The target was a DUF3558 domain-containing protein from Nonomuraea.

Target sequence: MRLGATSRMFAAALVCSAVLTGCSGEPEPPPQAEATKKLVADGDAVATWLGPRVTGLTKERADGPDRNSSCGPDQQRRFYIAKGDFTDPSKENPLSLVGTLKGELLSRGYHDEVVDNLDLWEDDTSVAVLVDPEARLTFILFARADSKPNVTIVGKTECYPRAG

Starting minibinder sequence: RERLARRFQPAFRILEAAFFDTAEGRREYERWTGSPEYRRVLESGDRDAQVEFLERFKDEVQRLFPSEVLEELFDLIIDLHRR

Folding the sequences together gives this model.
Amino acid sequence: MRLGATSRMFAAALVCSAVLTGCSGEPEPPPQAEATKKLVADGDAVATWLGPRVTGLTKERADGPDRNSSCGPDQQRRFYIAKGDFTDPSKENPLSLVGTLKGELLSRGYHDEVVDNLDLWEDDTSVAVLVDPEARLTFILFARADSKPNVTIVGKTECYPRAG
Amino acid sequence: RERLARRFQPAFRILEAAFFDTAEGRREYERWTGSPEYRRVLESGDRDAQVEFLERFKDEVQRLFPSEVLEELFDLIIDLHRR
Repeated sequence: MRLGATSRMFAAALVCSAVLTGCSGEPEPPPQAEATKKLVADGDAVATWLGPRVTGLTKERADGPDRNSSCGPDQQRRFYIAKGDFTDPSKENPLSLVGTLKGELLSRGYHDEVVDNLDLWEDDTSVAVLVDPEARLTFILFARADSKPNVTIVGKTECYPRAG
Repeated sequence: RERLARRFQPAFRILEAAFFDTAEGRREYERWTGSPEYRRVLESGDRDAQVEFLERFKDEVQRLFPSEVLEELFDLIIDLHRR
């Protein structure tokens, strides 16, 4: 007839394993030069897509002691930073723009890390985080209509030992 | 009020995904998000309290792990919460 109420509990418990403890023995990241090459290629693809939609596009690549919220003093990471302002603000929607940039990165092996928080961002502001777990790369995408810069793209590598 | 609570937790998930990928960073993140104050501020739905909590978190993280990039992300998120 019926199996009882206990079956509901086990499904919820299994889903709560999102916290990746040290049990996985994190595999080694790709070499820094290889990760940096992909970071630049992916950042350039995003920036190329942005080019017609923004003015004053600046691009900045930095590796060094951005004494990182997450790197130790003997470590370093590379950044790819692109910023620009809407060419025609009346034709741009931050949520749609971030969604398109997200699609570009999804096609390049990234996963949307915080997909279900889109209702957090109003139509005039959007943020997304994309992670490539194999290359150990993260892109953070910002767009907002009400302040400058209207678009900010930040890519970063993992923390690597300082080359010296 | 419920909208503010929904913004507060996702804001922390964005910060975690973007910047807290070392043992020290994760430990500090977990110290803040596992605190009784975090829970009270979240459940209150109080915008000013949530902004103040984020500003204190930003200040501590910047003291421990200085980063211009992370500071920009914090500032963006805090601005979103002030609205």

All structures and outcomes here were computed rather than measured, and remain unverified predictions.

The first variant was V69L/R83T. Binder V69, in helix 5, lay against target F79 and V154, and loop residue R83 formed salt bridges with target E122, D124 and D146. With both changes in place, the target was predicted to be engaged less well than by the baseline, the starting design. L69 additionally reached target N68 and I81, while T83 held no stable contact. Crowding or lost charge pairing could have been responsible.

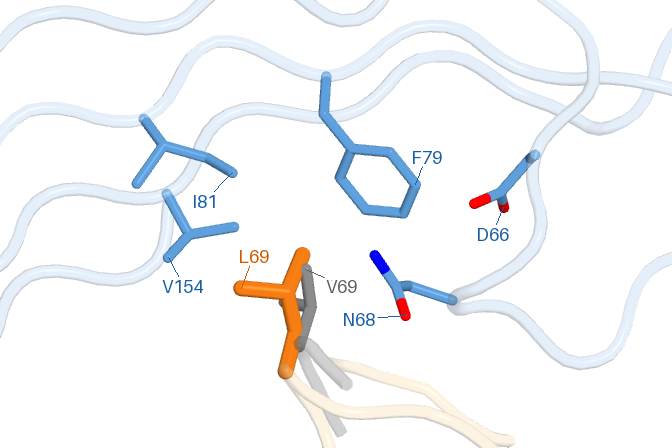
V69L beside target F79, I81 and V154, with the old side chain gray, the new one orange and target residues blue. In every panel, a dashed line is a polar contact in that particular model; the text follows the consensus of the predictions, so the two can differ.

D21P replaced a binder loop aspartate that paired with target R77 and K156. The computed verdict was a severely impaired binder. P21 only grazed target K156 and E158, and the binder shifted position. Proline removed the negative charge and restricted the backbone, and both effects may have mattered.

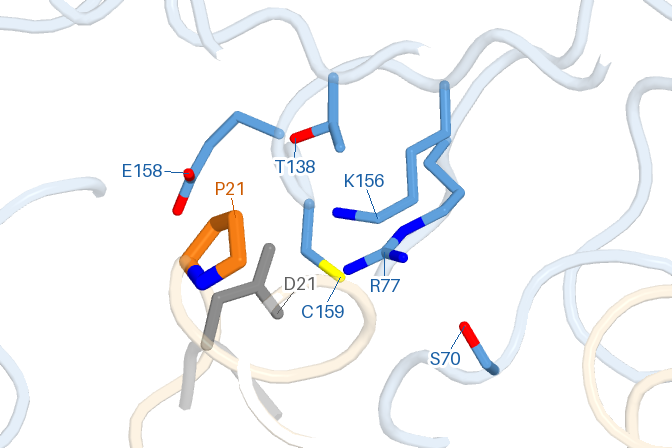
D21P with target R77, K156 and E158.

R83Q neutralized the binder arginine that paired with target E122, D124 and D146. Relative to the baseline, it did essentially nothing to predicted binding, and was not kept. Q83 hydrogen-bonded to target D146 and rested against D123. A neutral polar side chain apparently sufficed beside this acidic loop.

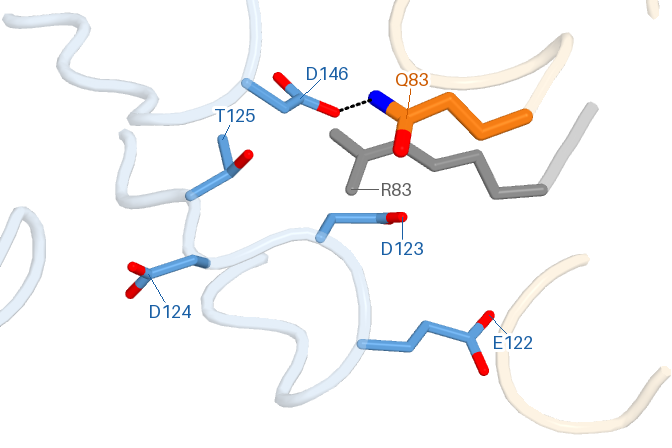
R83Q with target E122, D123, D124 and D146.

D21M/R83M replaced the binder's partners for both the target's basic R77 and K156 and its acidic loop. The pair greatly weakened modelled binding. M21 hardly reached target K156 and E158, and M83 lay against D146 without a salt bridge. Since glutamine had been tolerated at 83, the loss of D21 was the likelier cause, though it was not isolated here.

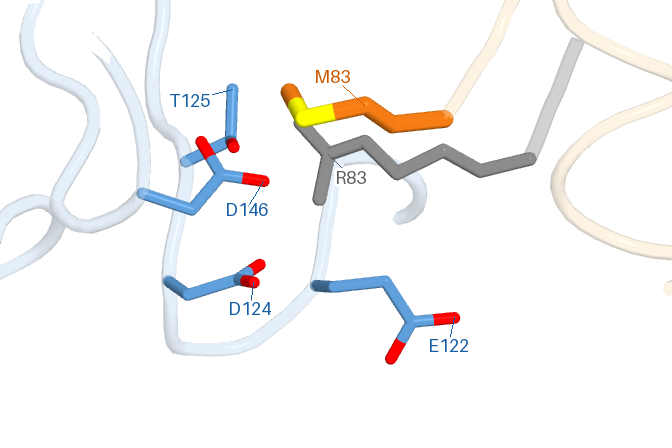
R83M, from D21M/R83M, with target E122, D124 and D146.

D21T/L80I again removed the partner of target R77 and K156, and altered a helix 5 leucine that touched target W121 and T125. If these changes were made, binding would probably be compromised. T21 only skimmed the basic residues, while I80 kept target T125 and exchanged W121 for L120 and F142. The result could not be divided between the changes, but every replacement of D21 had lost its salt bridges and lowered the prediction.

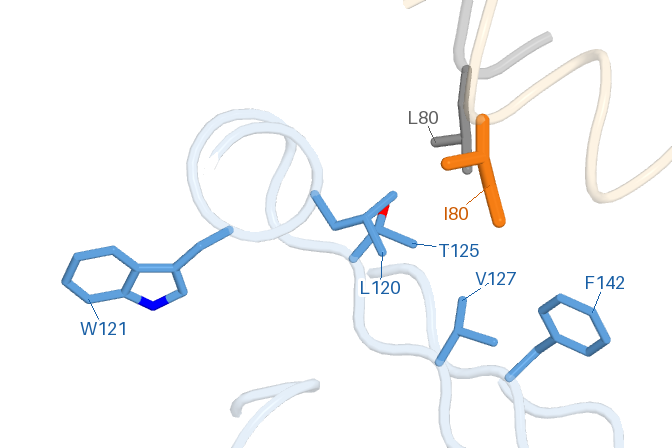
L80I, from D21T/L80I, with target L120, W121, T125 and F142.

F19H/F65H changed two binder phenylalanines: F19 in helix 1, which touched target I140 and K156, and F65 in a loop, which touched target S69. This variant was expected to engage the target less well than the baseline. H19 hydrogen-bonded to target S70 instead, and H65 merely brushed that serine. The more polar rings may have given up useful packing at either position.

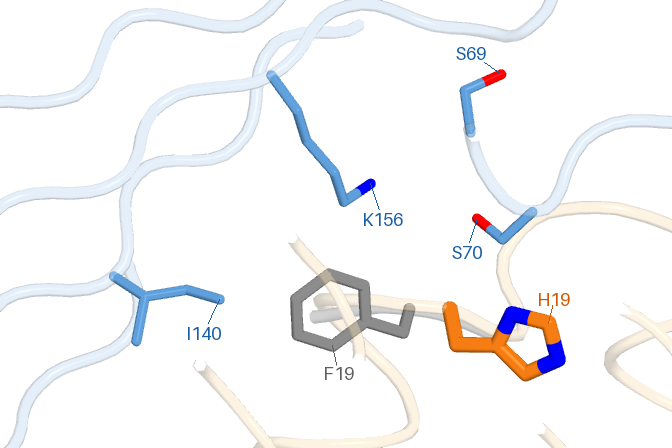
F19H, from F19H/F65H, with target S70, I140 and K156.

F19D put a charge where the binder's ring had met target I140 and K156. The predicted verdict was an equivalent binder, and the baseline stood. D19 formed a salt bridge with target R77 and hydrogen bonds with S70. The binder moved, and its A18 lost target I140 and K156. The new polar contacts plausibly offset those losses, so an aromatic ring at 19 did not appear essential.

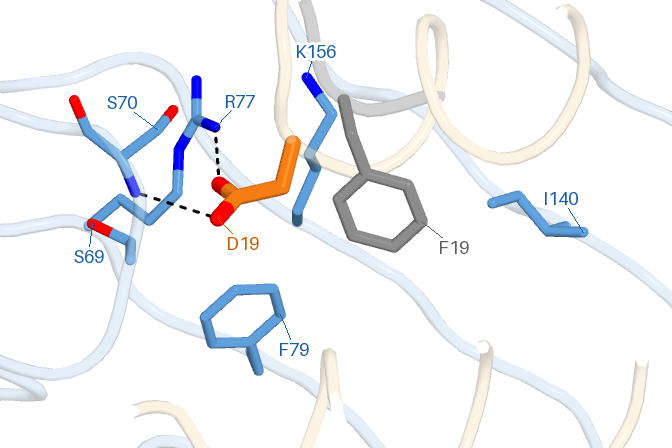
F19D with target S70, R77, I140 and K156.

E72K reversed the charge of a binder helix 5 residue that formed a salt bridge with target K83. Its computed effect was to reduce binding. K72 sat close to the target lysine, so attraction had probably become repulsion.

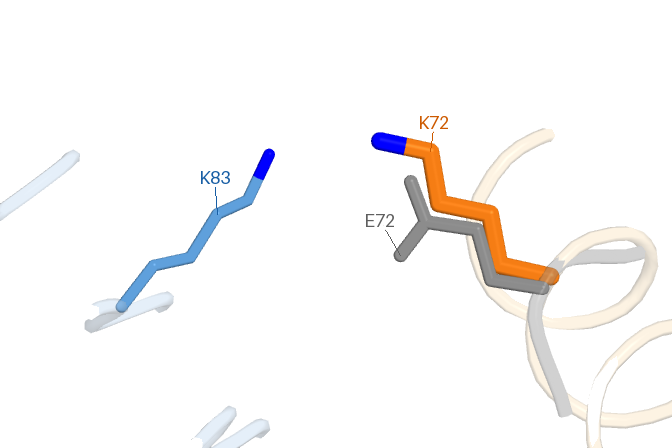
E72K with target K83.

In A18R/S67D, binder A18 had fitted against target I140 and hydrogen-bonded through its backbone to K156, while loop residue S67 had only brushed target R67, N68 and S69. The changes sharply weakened predicted binding. R18 left I140, lay against K156 and made a backbone hydrogen bond to target R77, and D67 hydrogen-bonded to target S70. A bulky cation seemed poorly suited to this basic patch, although D67 could have contributed.

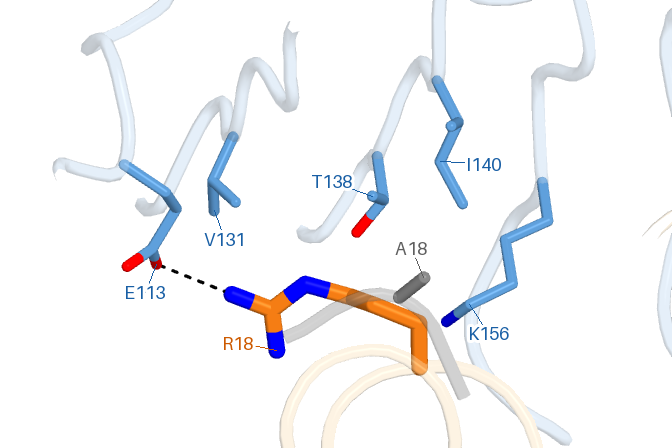
A18R, from A18R/S67D, with target I140 and K156.

E68S shortened a binder helix 5 residue with no lasting target contact. If it were made, binding would probably be untouched, and it was not adopted. S68 made no stable contact either, suggesting that the position contributed little.

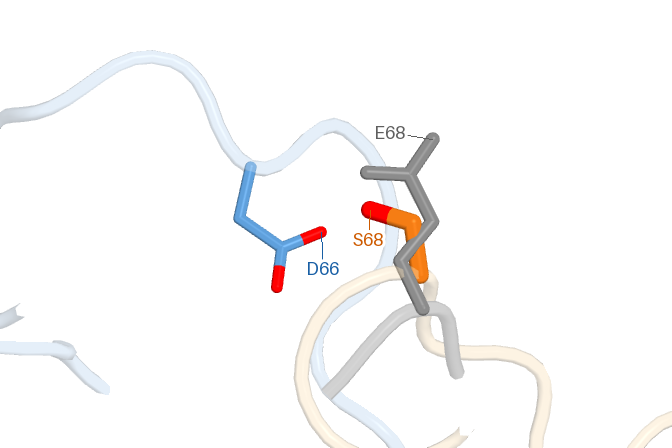
E68S with target D66.

A17M/S67R enlarged binder A17, which sat against target E113 and V129, and S67, which lightly touched target residues 67 to 69. With both in place, modelled engagement was far poorer than for the baseline. M17 kept its neighbors and added a backbone hydrogen bond to target K156, while R67 rested on target N68 and S69. The contacts did not explain the loss, though the binder's shifted position suggested that the extra bulk fitted badly.

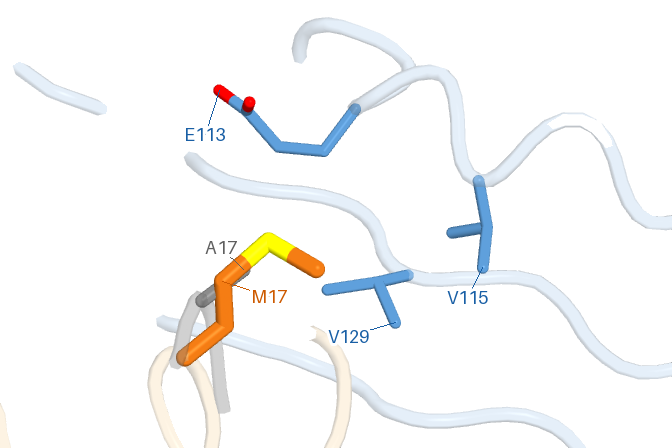
A17M, from A17M/S67R, with target E113, V115 and V129.

T22M/S67Q lengthened two binder loop residues: T22, which touched target C159, and S67, at the edge of the same target loop as before. The computed verdict was an impaired binder. M22 added target S70, and Q67 lay against target N68 and F79, but the binder moved and its A17 lost target E113. Larger side chains may have displaced it. All variants at 67 had fared worse, though always with a second change.

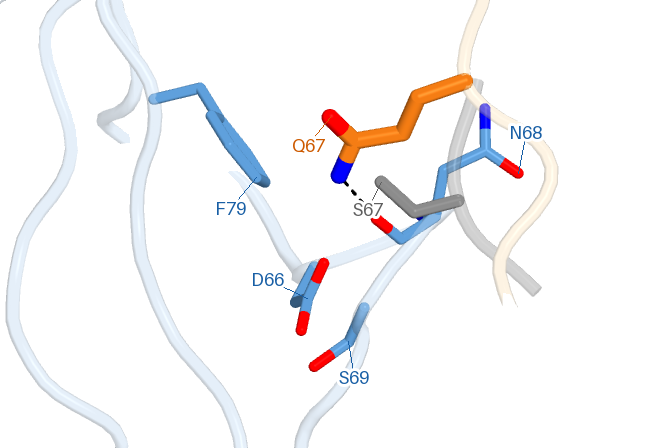
S67Q, from T22M/S67Q, with target N68, S69 and F79.

L73V shortened a binder helix 5 residue that rested on target F142. Its predicted effect on binding was to improve it, and this variant became the baseline. V73 still touched F142, binder I77 now joined it there, and binder V69 moved from target V154 to I81. The smaller side chain may have let the helix settle better on the target's strands. Similar neighboring contacts had appeared with R83Q without benefit, however, so they were not a full explanation.

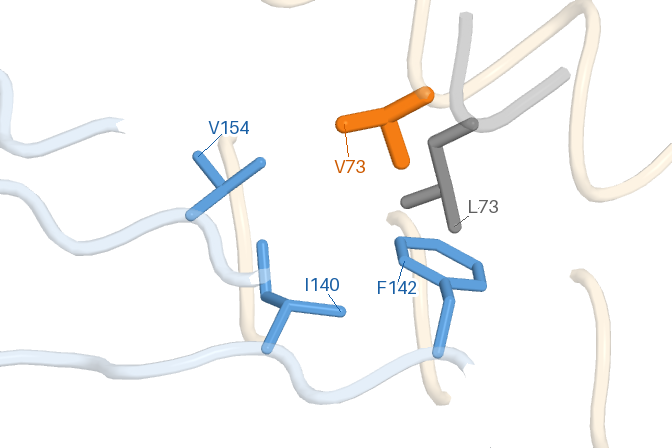
L73V with target I140, F142 and V154.

F19T/V73L replaced the binder ring that touched target I140 and K156, and restored leucine opposite target F142. The pair weakened predicted binding, so F19 and V73 stayed. T19 scarcely reached K156, while L73 touched target I140 and F142. Undoing L73V probably accounted for some of the loss, and threonine offered neither phenylalanine's packing nor aspartate's salt bridge.

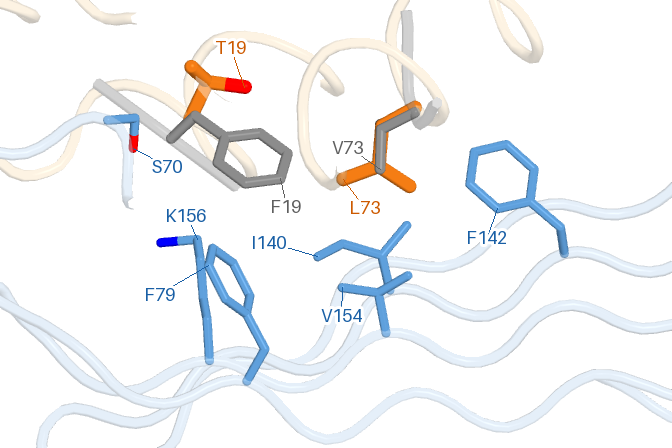
F19T/V73L with target I140, F142 and K156.

P10L/R13Q changed two binder helix 1 residues. In the current baseline, P10 had no persistent target contact and R13 only grazed target V115. If both changes were made, binding would probably be improved, and they were carried forward. L10 lay against target D116, L120 and W121, binder I14 gained W121, and Q13 just brushed target V114. Leucine plausibly filled out a hydrophobic patch, and removing proline may have steadied the helix, but neither change was tested alone.

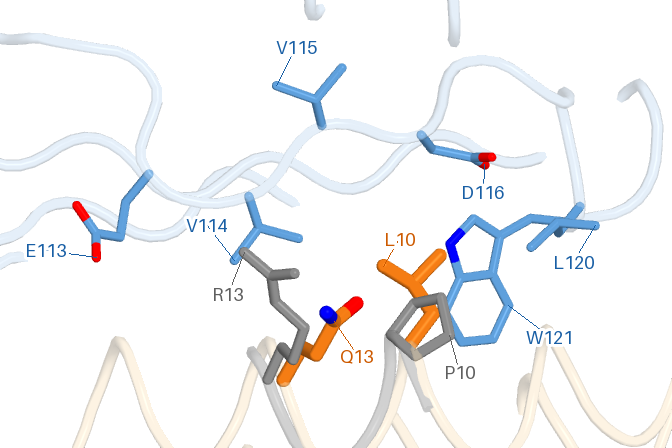
P10L/R13Q with target V114, V115, D116, L120 and W121.

The best design carried P10L/R13Q/L73V. It was predicted to bind far better than the start, with a confidently modelled interface.

Final sequence: RERLARRFQLAFQILEAAFFDTAEGRREYERWTGSPEYRRVLESGDRDAQVEFLERFKDEVQRLFPSEVLEEVFDLIIDLHRR

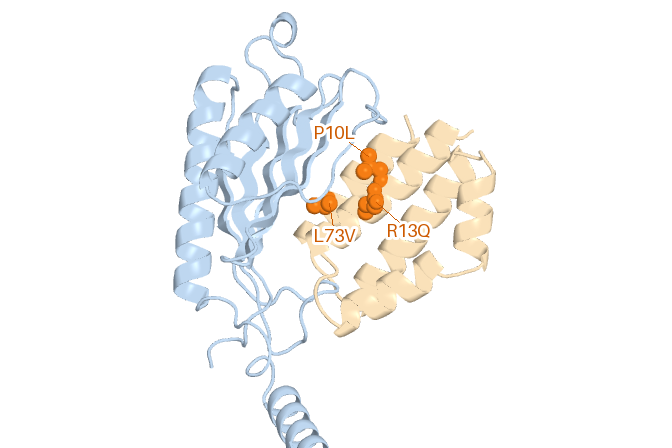
The final complex, with the target pale blue, the binder pale orange and side chains differing from the start as orange spheres.

The predictions favored a hydrophobic center with matched charges around it. In binder helix 1, L10 and I14 covered the target patch around V114, L120 and W121, and F19 met target F79, I140 and K156, although aspartate was an equivalent alternative there. In helix 5, V69 lay on target F79 and I81, V73, L76 and I77 gathered around F142, and L80 met W121 and T125. Valine was preferred to leucine at 73.

Acidic side chains were favored at binder 21, facing target R77 and K156, and at 72, facing target K83. Binder D79 also paired with target R144, but was never varied. Position 83 accepted arginine or glutamine, and 68 accepted glutamate or serine. The predictions argued against removing the charge at 21 or reversing it at 72. Less certainly, because the changes came in pairs, they argued against enlarging binder A17, A18, T22 or S67, where added contacts did not bring better predicted binding.